# Binding the toxin YqcG C-terminal domain with a minibinder

The target was a toxin YqcG C-terminal domain-containing protein from Bacillus.

Target sequence: MLFYCEGLRLQHRVTGDIPKGYYQDVNGKWHRPDGGYASNKEVGLPELSGSTKRLEYMGSTPSKASRTGKEVIERMKNEDPPKIRTVRGKTEFLDGNNKWRPLSEADMAHKIDAVTWWNEVGRKYGPKSKEVRDWMRDPDNYYLEHYSKNRSEGASLGQTYLPPDN

Starting binder sequence: NEEEDEEEFLEETLAFLRLSKRLYRAARRNGDGVDESYYWRIMEQQFRVARELEEELREYRAQ

Structure prediction before any mutation:
Amino acid sequence: MLFYCEGLRLQHRVTGDIPKGYYQDVNGKWHRPDGGYASNKEVGLPELSGSTKRLEYMGSTPSKASRTGKEVIERMKNEDPPKIRTVRGKTEFLDGNNKWRPLSEADMAHKIDAVTWWNEVGRKYGPKSKEVRDWMRDPDNYYLEHYSKNRSEGASLGQTYLPPDN
Amino acid sequence: NEEEDEEEFLEETLAFLRLSKRLYRAARRNGDGVDESYYWRIMEQQFRVARELEEELREYRAQ
């Protein structure tokens, strides 16, 4: 299997400014003023950010079109009263404020933040282990919420992803 | 279905592996041993995950 795929784009900004005294040699490699090689970070080249720990350890939140998302939607259709409806060909969901919103504006929200579950449970199994993948794809861990209200899980509570403990 | 979920996971893992490989190569070209070791560990980890996912997919497809 060749390692290829459309690249995941990092949110890192590449700065346009190189620190004073740094230079490129004839092979294009960056050096510190003392002649030693510079790290990518030092010269503003791309590097993995803290936010990519989520992708490394757990993967992406399933989309509404995934099996997981379809099961969440099906669950909501089967509630009493239903939380999914179709009006004139447009599918809507009932949000956390009891407002009907277009399904296209819904996010898959975690009931328990991914970083919290990773730090307490997932890290003992390891990055993208079967147990972690099962948790990420379990429809019971999600609900639909409007994007204006939904926030990415993670750093808003001050938690960071701890290293694997497997 | 579960096969579709595993395919999505594999695709995401391969994308992350490719990014990590680019960063590893850049660190190696720059002589940055710290970054080189860091991205190498990520590459090895994600490569093992990708192999596991590929094996699981072969099992699903053999049913």
């Amino acid at each position: 299997m060749l390692f290829y795929c459309e690249g995941l784009r990092l949110q890192h900004r590449v700065t346009g400014d190189i620190p004073k005294g740094y230079y490129q040699d004839v092979n294009g490699k960056w050096h510190r003023p003392d002649g030693g090689y510079a790290s990518n970070k030092e010269v503003g080249l791309p590097e993995l950010s803290g936010s990519t720990k989520r992708l490394e350890y757990m993967g992406s939140t399933p989309s509404k079109a995934s099996r997981t998302g379809k099961e969440v939607i099906e669950r909501m259709k089967n509630e009493d009263p239903p939380k999914i409806r179709t009006v004139r060909g447009k599918t809507e969901f009932l949000d956390g404020n009891n407002k009907w919103r277009p399904l296209s504006e819904a996010d898959m929200a975690h009931k328990i933040d991914a970083v919290t579950w990773w730090n307490e449970v997932g890290r003992k199994y390891g990055p993208k282990s079967k147990e972690v993948r099962d948790w990420m794809r379990d429809p019971d861990n999600y609900y639909l919420e409007h994007y204006s209200k939904n926030r990415s899980e993670g750093a808003s509570l001050g938690q960071t992803y701890l290293p694997p403990d497997n | 279905n579960e096969e579709e979920d595993e395919e999505e996971f594999l695709e995401e893992t391969l994308a992350f592996l490719r990014l990590s490989k680019r960063l590893y190569r850049a660190a190696r070209r720059n002589g940055d041993g710290v970054d080189e070791s860091y991205y190498w560990r990520i590459m090895e980890q994600q490569f093992r995950v990708a192999r596991e996912l590929e094996e699981e997919l072969r099992e699903y497809r053999a049913q």

All structures and changes in binding described here were computed predictions, not laboratory measurements.

## The second helix and the target's Arg133 and Lys53

The first variant put aspartate in place of the binder's Glu2, tyrosine in place of Phe47 and lysine in place of Leu53. Glu2 had grazed the target's Arg67, Phe47 had no lasting contact, and Leu53 had rested on the target's Arg133. Computed binding went down, so the starting design remained the running best. No reliable binding arrangement emerged. Lysine may have repelled the arginine, although the three mutations could not be separated.

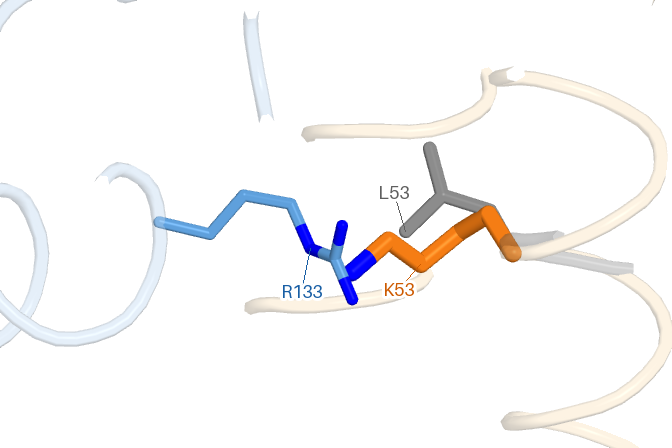
Lysine (orange) in place of Leu53 (gray) beside the target's Arg133 (blue), with the variant overlaid on the earlier pose. Only one of the repeated predictions is pictured each time, with dashes for its possible hydrogen bonds; the text goes by what most predictions agree on, which may be fewer bonds.

Glutamate in place of Tyr38 altered a position that had hydrogen-bonded to the target's Lys53. This variant outperformed the start in silico and became the running best. The binder shifted, Glu38 formed a salt bridge with that lysine, and the binder's Arg41 formed another with the target's Glu56. The two charge pairs probably outweighed the accompanying repulsions, since each of these binder residues also lay near a like charge.

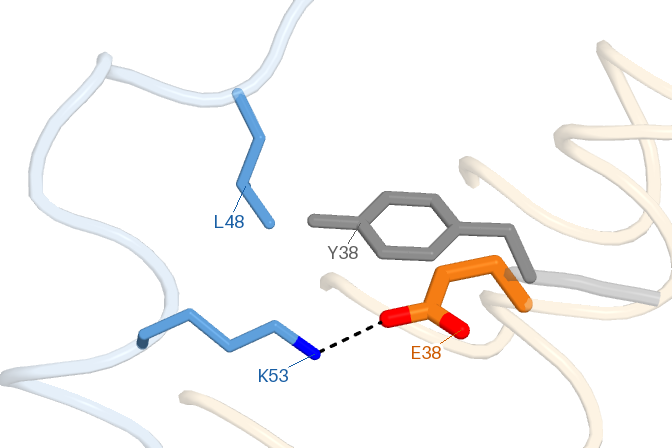
Glutamate in place of Tyr38, with the target's Leu48 and Lys53.

## The first helix and its neighbours on the second

Glutamine in place of Phe9 came with alanine in place of Leu19 and tyrosine in place of the binder's Glu56. Phe9 had lain against the target's Lys128, Arg133 and Arg137, Glu56 had paired with that same Arg133, and Leu19 had no persistent partner. Computed binding fell sharply, and the binder could not be placed with confidence. Losing both a ring and a salt bridge at one basic patch was a plausible cause.

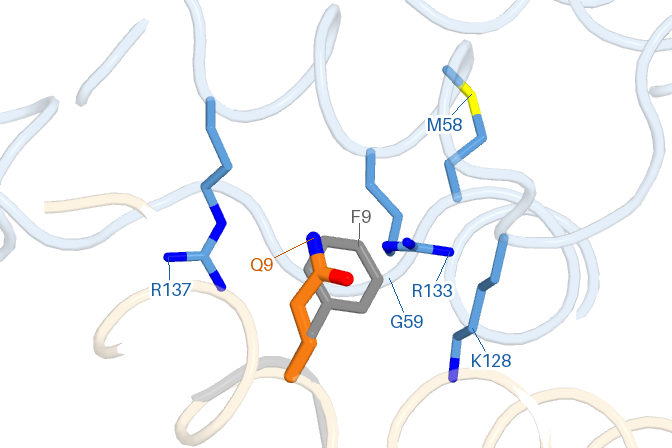
Glutamine in place of Phe9, overlaid on the earlier pose, with the target's Lys128, Arg133 and Arg137.

Three arginines changed next: tyrosine in place of Arg18, tryptophan in place of Arg22 and lysine in place of Arg41. Only Arg41 had held a steady contact, its salt bridge to the target's Glu56. The variant underperformed in silico. In a shifted pose, Tyr18 brushed the target's Leu2 and Phe3, while Trp22 and Lys41 found no regular partner. The rings apparently offered too little to make up for the lost bridge.

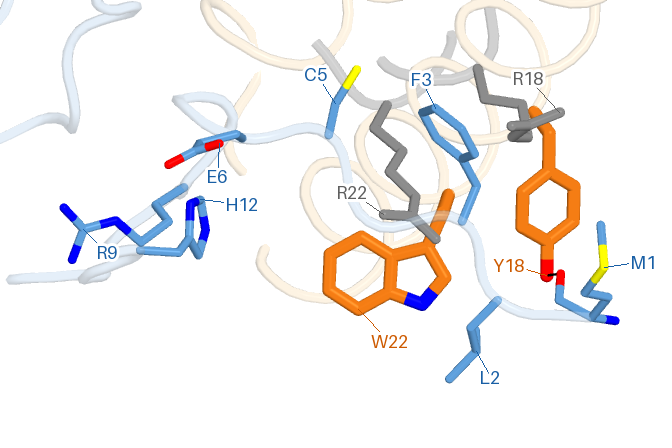
Tyrosine in place of Arg18 and tryptophan in place of Arg22, with target residues including Leu2 and Phe3.

Another variant had tyrosine in place of Ala15, valine in place of Glu38 and leucine in place of Ile42. Ala15 had no steady contact, Glu38 had paired with the target's Lys53, and Ile42 had leaned on the target's Glu56. Computed binding dropped steeply, leaving the pose uncertain. Valine could not form a salt bridge, which may have been part of the cost.

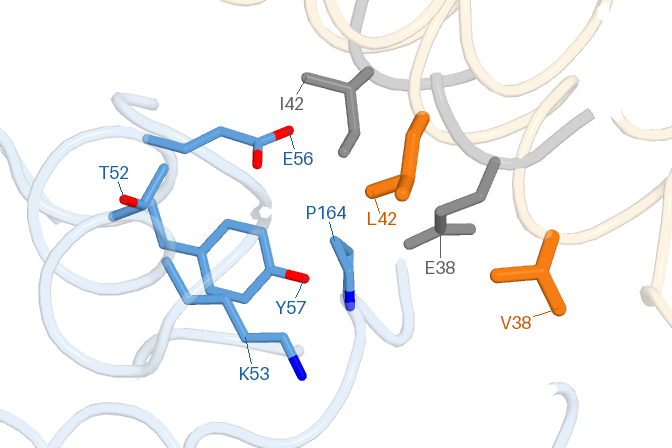
Valine in place of Glu38 and leucine in place of Ile42, with the target's Lys53, Glu56 and Tyr57.

Methionine in place of Phe9 was combined with proline in place of Glu12 and threonine in place of Ala26. Phe9 had covered the target's basic patch, Glu12 had touched the target's Ser60, and Ala26 had no lasting partner. This variant underperformed badly in silico and yielded no dependable complex. Proline lacks the backbone hydrogen that a helix needs, so it may have distorted the first helix.

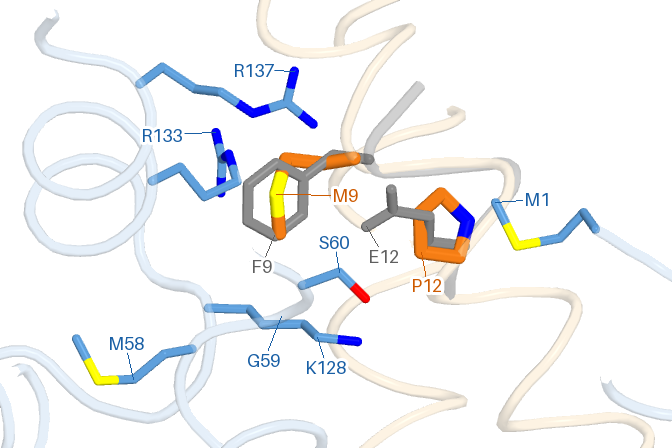
Methionine in place of Phe9 and proline in place of Glu12, overlaid on the earlier pose, with the target's Ser60, Lys128 and Arg133.

The next mutations were glutamate in place of Asp5, aspartate in place of Leu19 and isoleucine in place of Arg22. Asp5 had formed a salt bridge with the target's Arg67, while the other two had no consistent contact. Computed binding went up, and all three were carried into the running best. Glu5 kept the bridge, reached the target's Arg137 and hydrogen-bonded to its Thr68. As the binder shifted, Asp19 and Ile22 settled on the target's Pro46, and Leu23 and Ala26 on its Leu45. A better fit at both ends of the helix probably helped, though no mutation could be credited alone.

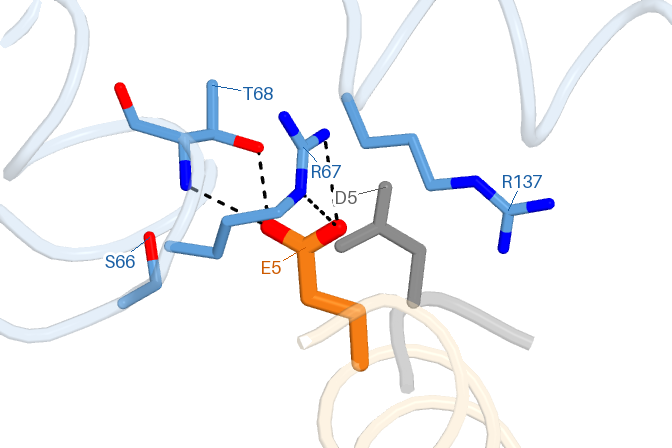
Glutamate in place of Asp5, with the target's Arg67, Thr68 and Arg137.

## The middle of the first helix

Leucine in place of Phe16 removed a ring that had lain on the target's Leu48 and Glu56. Computed binding went far down. Leu16 touched the target's Leu55 instead, and although Glu12 gained a salt bridge to the target's Lys128, Glu38 lost its bridge to the target's Lys53. In this sequence, the smaller side chain seemed to seat the helices less well.

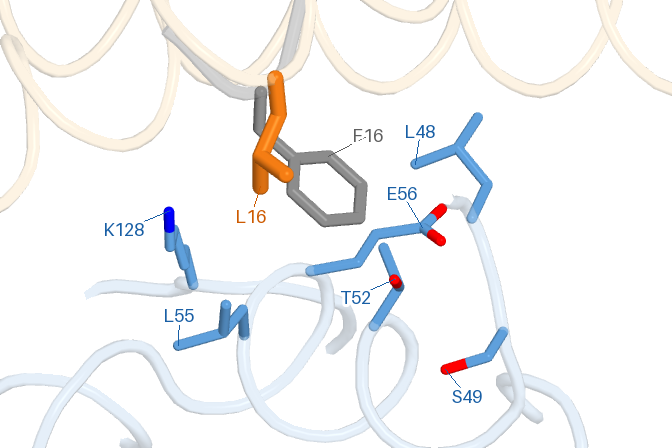
Leucine in place of Phe16, with the target's Leu48, Leu55 and Glu56.

Leucine in place of Phe16 was then joined by aspartate in place of Phe9 and alanine in place of Asn30. Phe9 had rested on the target's Arg133, and Asn30 had hydrogen-bonded to the target's Gln24. The variant underperformed the running best in silico. The pose shifted, bringing Leu16 to the target's Ser51 and Ala30 to its Gly28. Asp9 formed salt bridges with the target's Lys128 and Arg133, but Glu5 let go of the target's Arg67. The new charge pairs apparently did not repay what was displaced.

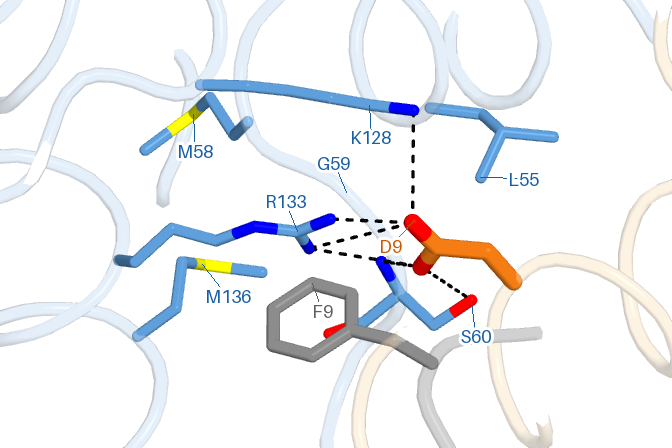
Aspartate in place of Phe9, with the target's Ser60, Lys128 and Arg133.

Serine in place of Arg18 changed a residue with no steady hold on the target. Computed binding fell a long way. Ser18 made no lasting contact either, yet the binder adopted a different pose. The contacts did not explain this result, though serine's weaker preference for helices may have mattered.

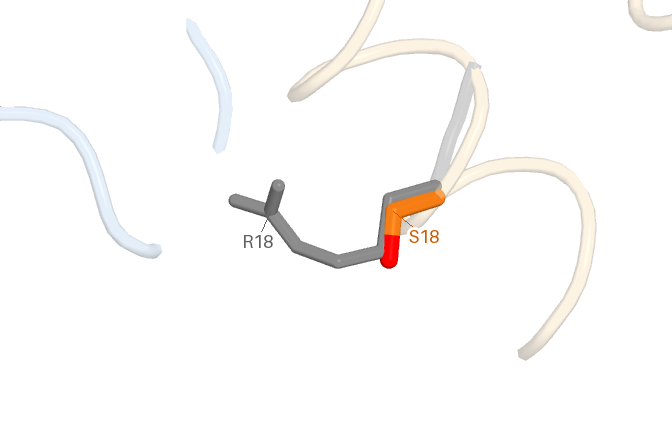
Serine in place of Arg18, with the old binder overlaid on the new pose and no target residue near enough to draw.

## The target's Pro46 loop and basic patch

One variant carried tyrosine in place of Asp19, valine in place of Gln45 and proline in place of Leu53. Asp19 had touched the target's Pro46, Gln45 had hydrogen-bonded to its Glu56 and leaned on its Pro127, and Leu53 had met its Arg133. It underperformed heavily in silico, with no trustworthy pose. Valine and especially proline suit helices poorly, so the second helix may have suffered.

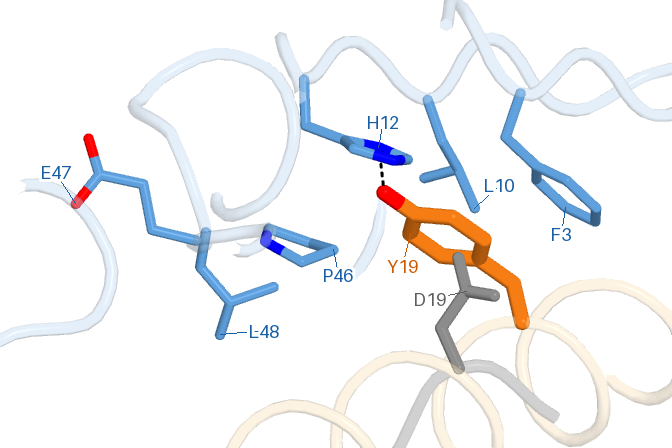
Tyrosine in place of Asp19, with the target's Pro46, Glu47 and Leu48.

Histidine in place of Glu5 accompanied tyrosine in place of Phe9 and tryptophan in place of Val49. Glu5 had engaged the target's Arg67, Thr68 and Arg137, Phe9 its Arg133, and Val49 its Lys128. Computed binding went down greatly. His5 still touched both arginines but made no salt bridge, while Tyr9 added a hydrogen bond to the backbone of the target's Met58. Trp49 spread over the target's Glu56, Pro127 and Lys128, and Gln45 lost its contacts there. Crowding and the missing charge were both likely contributors.

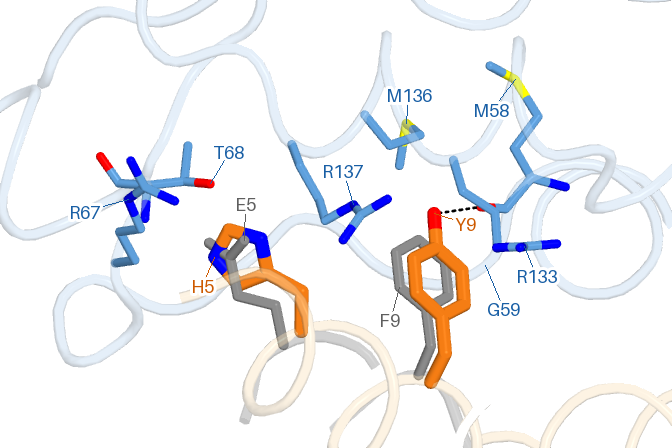
Tyrosine in place of Phe9 and histidine in place of Glu5, with the target's Met58, Arg67, Arg133 and Arg137.

Tyrosine in place of Leu23 came with threonine in place of Asn30 and glutamate in place of Leu53. Leu23 had nestled among the target's Leu45, Pro46 and Leu48, Asn30 had bonded to its Gln24, and Leu53 had rested on its Arg133. The variant fell far short of the running best in silico, and its placement was unresolved. Tyrosine may have been too bulky for the nonpolar patch, and offering the arginine an opposite charge did not rescue the combination.

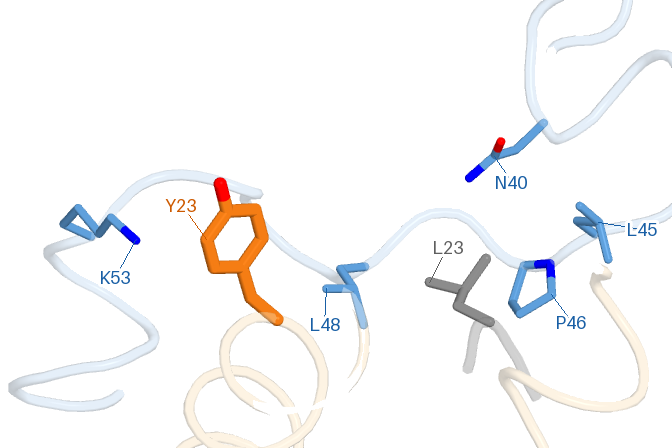
Tyrosine in place of Leu23, overlaid on the earlier pose, with the target's Leu45, Pro46 and Leu48.

Next came serine in place of Ile22, leucine in place of Ala26 and asparagine in place of Leu53. The old residues had touched the target's Pro46, Leu45 and Arg133, respectively. Computed binding dropped markedly, and no convincing complex formed. Two nonpolar contacts had become polar and a small side chain had grown, any of which could have spoiled the fit.

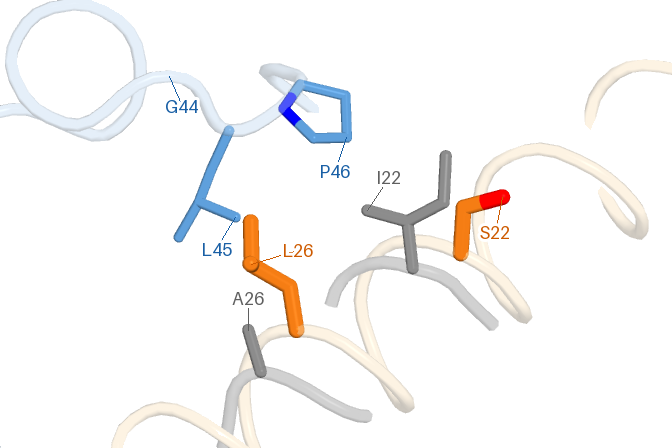
Leucine in place of Ala26 and serine in place of Ile22, overlaid on the earlier pose, with the target's Leu45 and Pro46.

## The first helix, from the target's Arg67 to its Leu55

Phenylalanine in place of Glu5 removed the acid that had paired with the target's Arg67 and hydrogen-bonded to its Thr68. This variant underperformed by a wide margin in silico. The binder took up another pose, with Phe5 against the target's Lys128 and Arg133. Because this mutation stood alone, it suggested that the acid helped fix the helix in position.

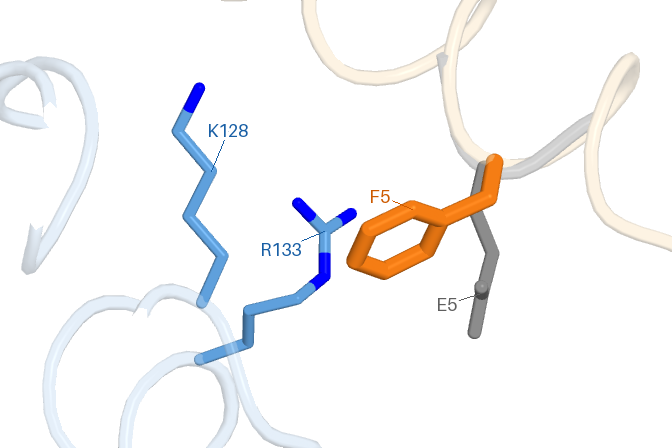
Phenylalanine in place of Glu5, with the old binder overlaid on the new pose, beside the target's Lys128 and Arg133.

Serine in place of Glu12 was tested with asparagine in place of Thr13 and valine in place of Ile22. Glu12 had hydrogen-bonded to the target's Ser60, Thr13 had done so to its Lys128, and Ile22 had touched its Pro46. Computed binding went down steeply, with no clear placement. The new polar groups may have lacked the reach or geometry to keep those bonds.

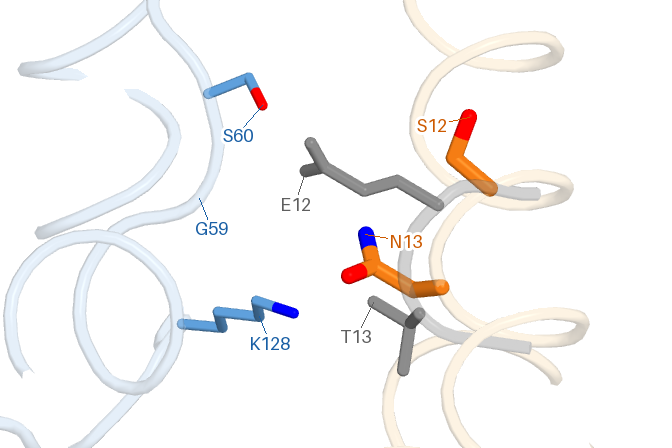
Serine in place of Glu12 and asparagine in place of Thr13, overlaid on the earlier pose, with the target's Gly59, Ser60 and Lys128.

A further variant had leucine in place of Glu6, glutamine in place of Ala15 and leucine in place of Phe16. Glu6 had formed salt bridges with the target's Arg133 and Arg137, Ala15 had no regular partner, and Phe16 had lain on the target's Leu48 and Glu56. It outperformed the running best in silico and replaced it. Leu6 only skimmed the target's Arg133, Gln15 had no steady contact, and Leu16 sat on the target's Leu55 and Glu56. Gln45 gained contact with the target's Tyr57 and Val49 with its Pro127, while Glu5 lost its bonds to the target's Thr68. Since Leu16 alone had been harmful, its effect seemed to depend on the accompanying mutations, for reasons the contacts left unclear.

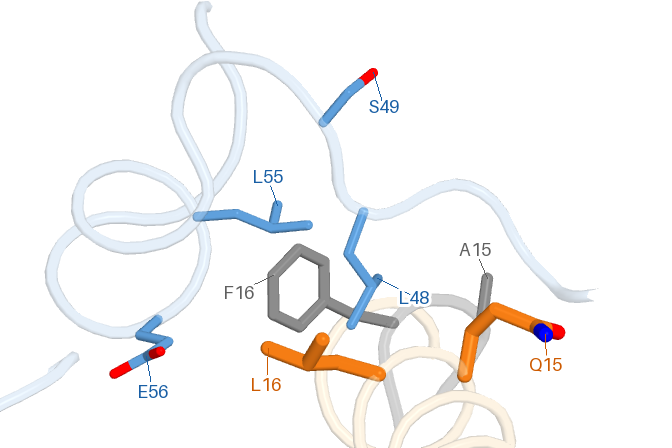
Leucine in place of Phe16 and glutamine in place of Ala15, with the target's Leu48, Leu55 and Glu56.

Aspartate in place of Phe9 was combined with serine in place of Arg18 and isoleucine in place of Gln45. Phe9 had lain against the target's Lys128, Arg133 and Arg137, Arg18 had no lasting contact, and Gln45 had touched the target's Tyr57 and Pro127. Computed binding fell sharply, and the pose became unreliable. Ser18 had already been costly alone, so the loss could not be pinned on Asp9 or Ile45.

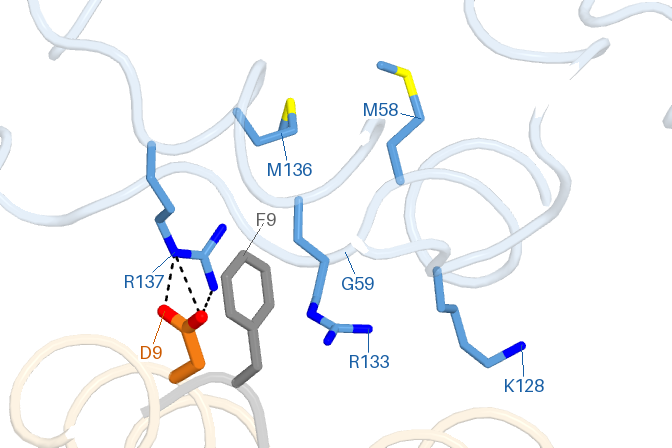
Aspartate in place of Phe9, with the target's Lys128, Arg133 and Arg137.

## What this target wants from a binder

The overall best carried Glu5, Leu6, Gln15, Leu16, Asp19, Ile22 and Glu38. It far outperformed the start in silico, with a confidently predicted interface.

Final binder sequence: NEEEELEEFLEETLQLLRDSKILYRAARRNGDGVDESEYWRIMEQQFRVARELEEELREYRAQ

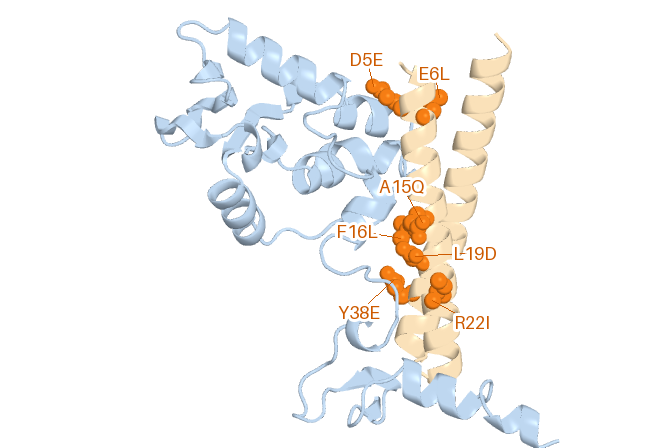
The final complex, with the target in pale blue, the binder in pale orange and side chains that differ from the start as orange spheres.

The predictions favored acids around the target's arginines: binder Glu5 for Arg67, Glu8 for Arg137 and Glu56 for Arg133. They also favored nonpolar side chains, Phe9 and Leu53, lying against this basic patch. Every variant that replaced either one underperformed in silico, though always with other mutations present.

In the middle, the favored design used Glu12 to hydrogen-bond to the target's Ser60, and Thr13 and Gln46 to reach its Lys128. Leu16, Ile42, Gln45 and Val49 supplied packing, and Arg41 paired with the target's Glu56. Glutamate was preferred to tyrosine at binder position 38, although its bridge to the target's Lys53 was absent from the final model. Farther along, Asp19, Ile22, Leu23, Ala26 and Tyr39 covered the target's Leu45, Pro46 and Leu48, while Asp32 and Asp35 paired with its Lys29.

The predictions argued against removing the acid at binder position 5, putting serine at 18, or introducing leucine at 16 on its own. Less directly, they disfavored proline within either helix and bulkier side chains at 23, 26 and 49.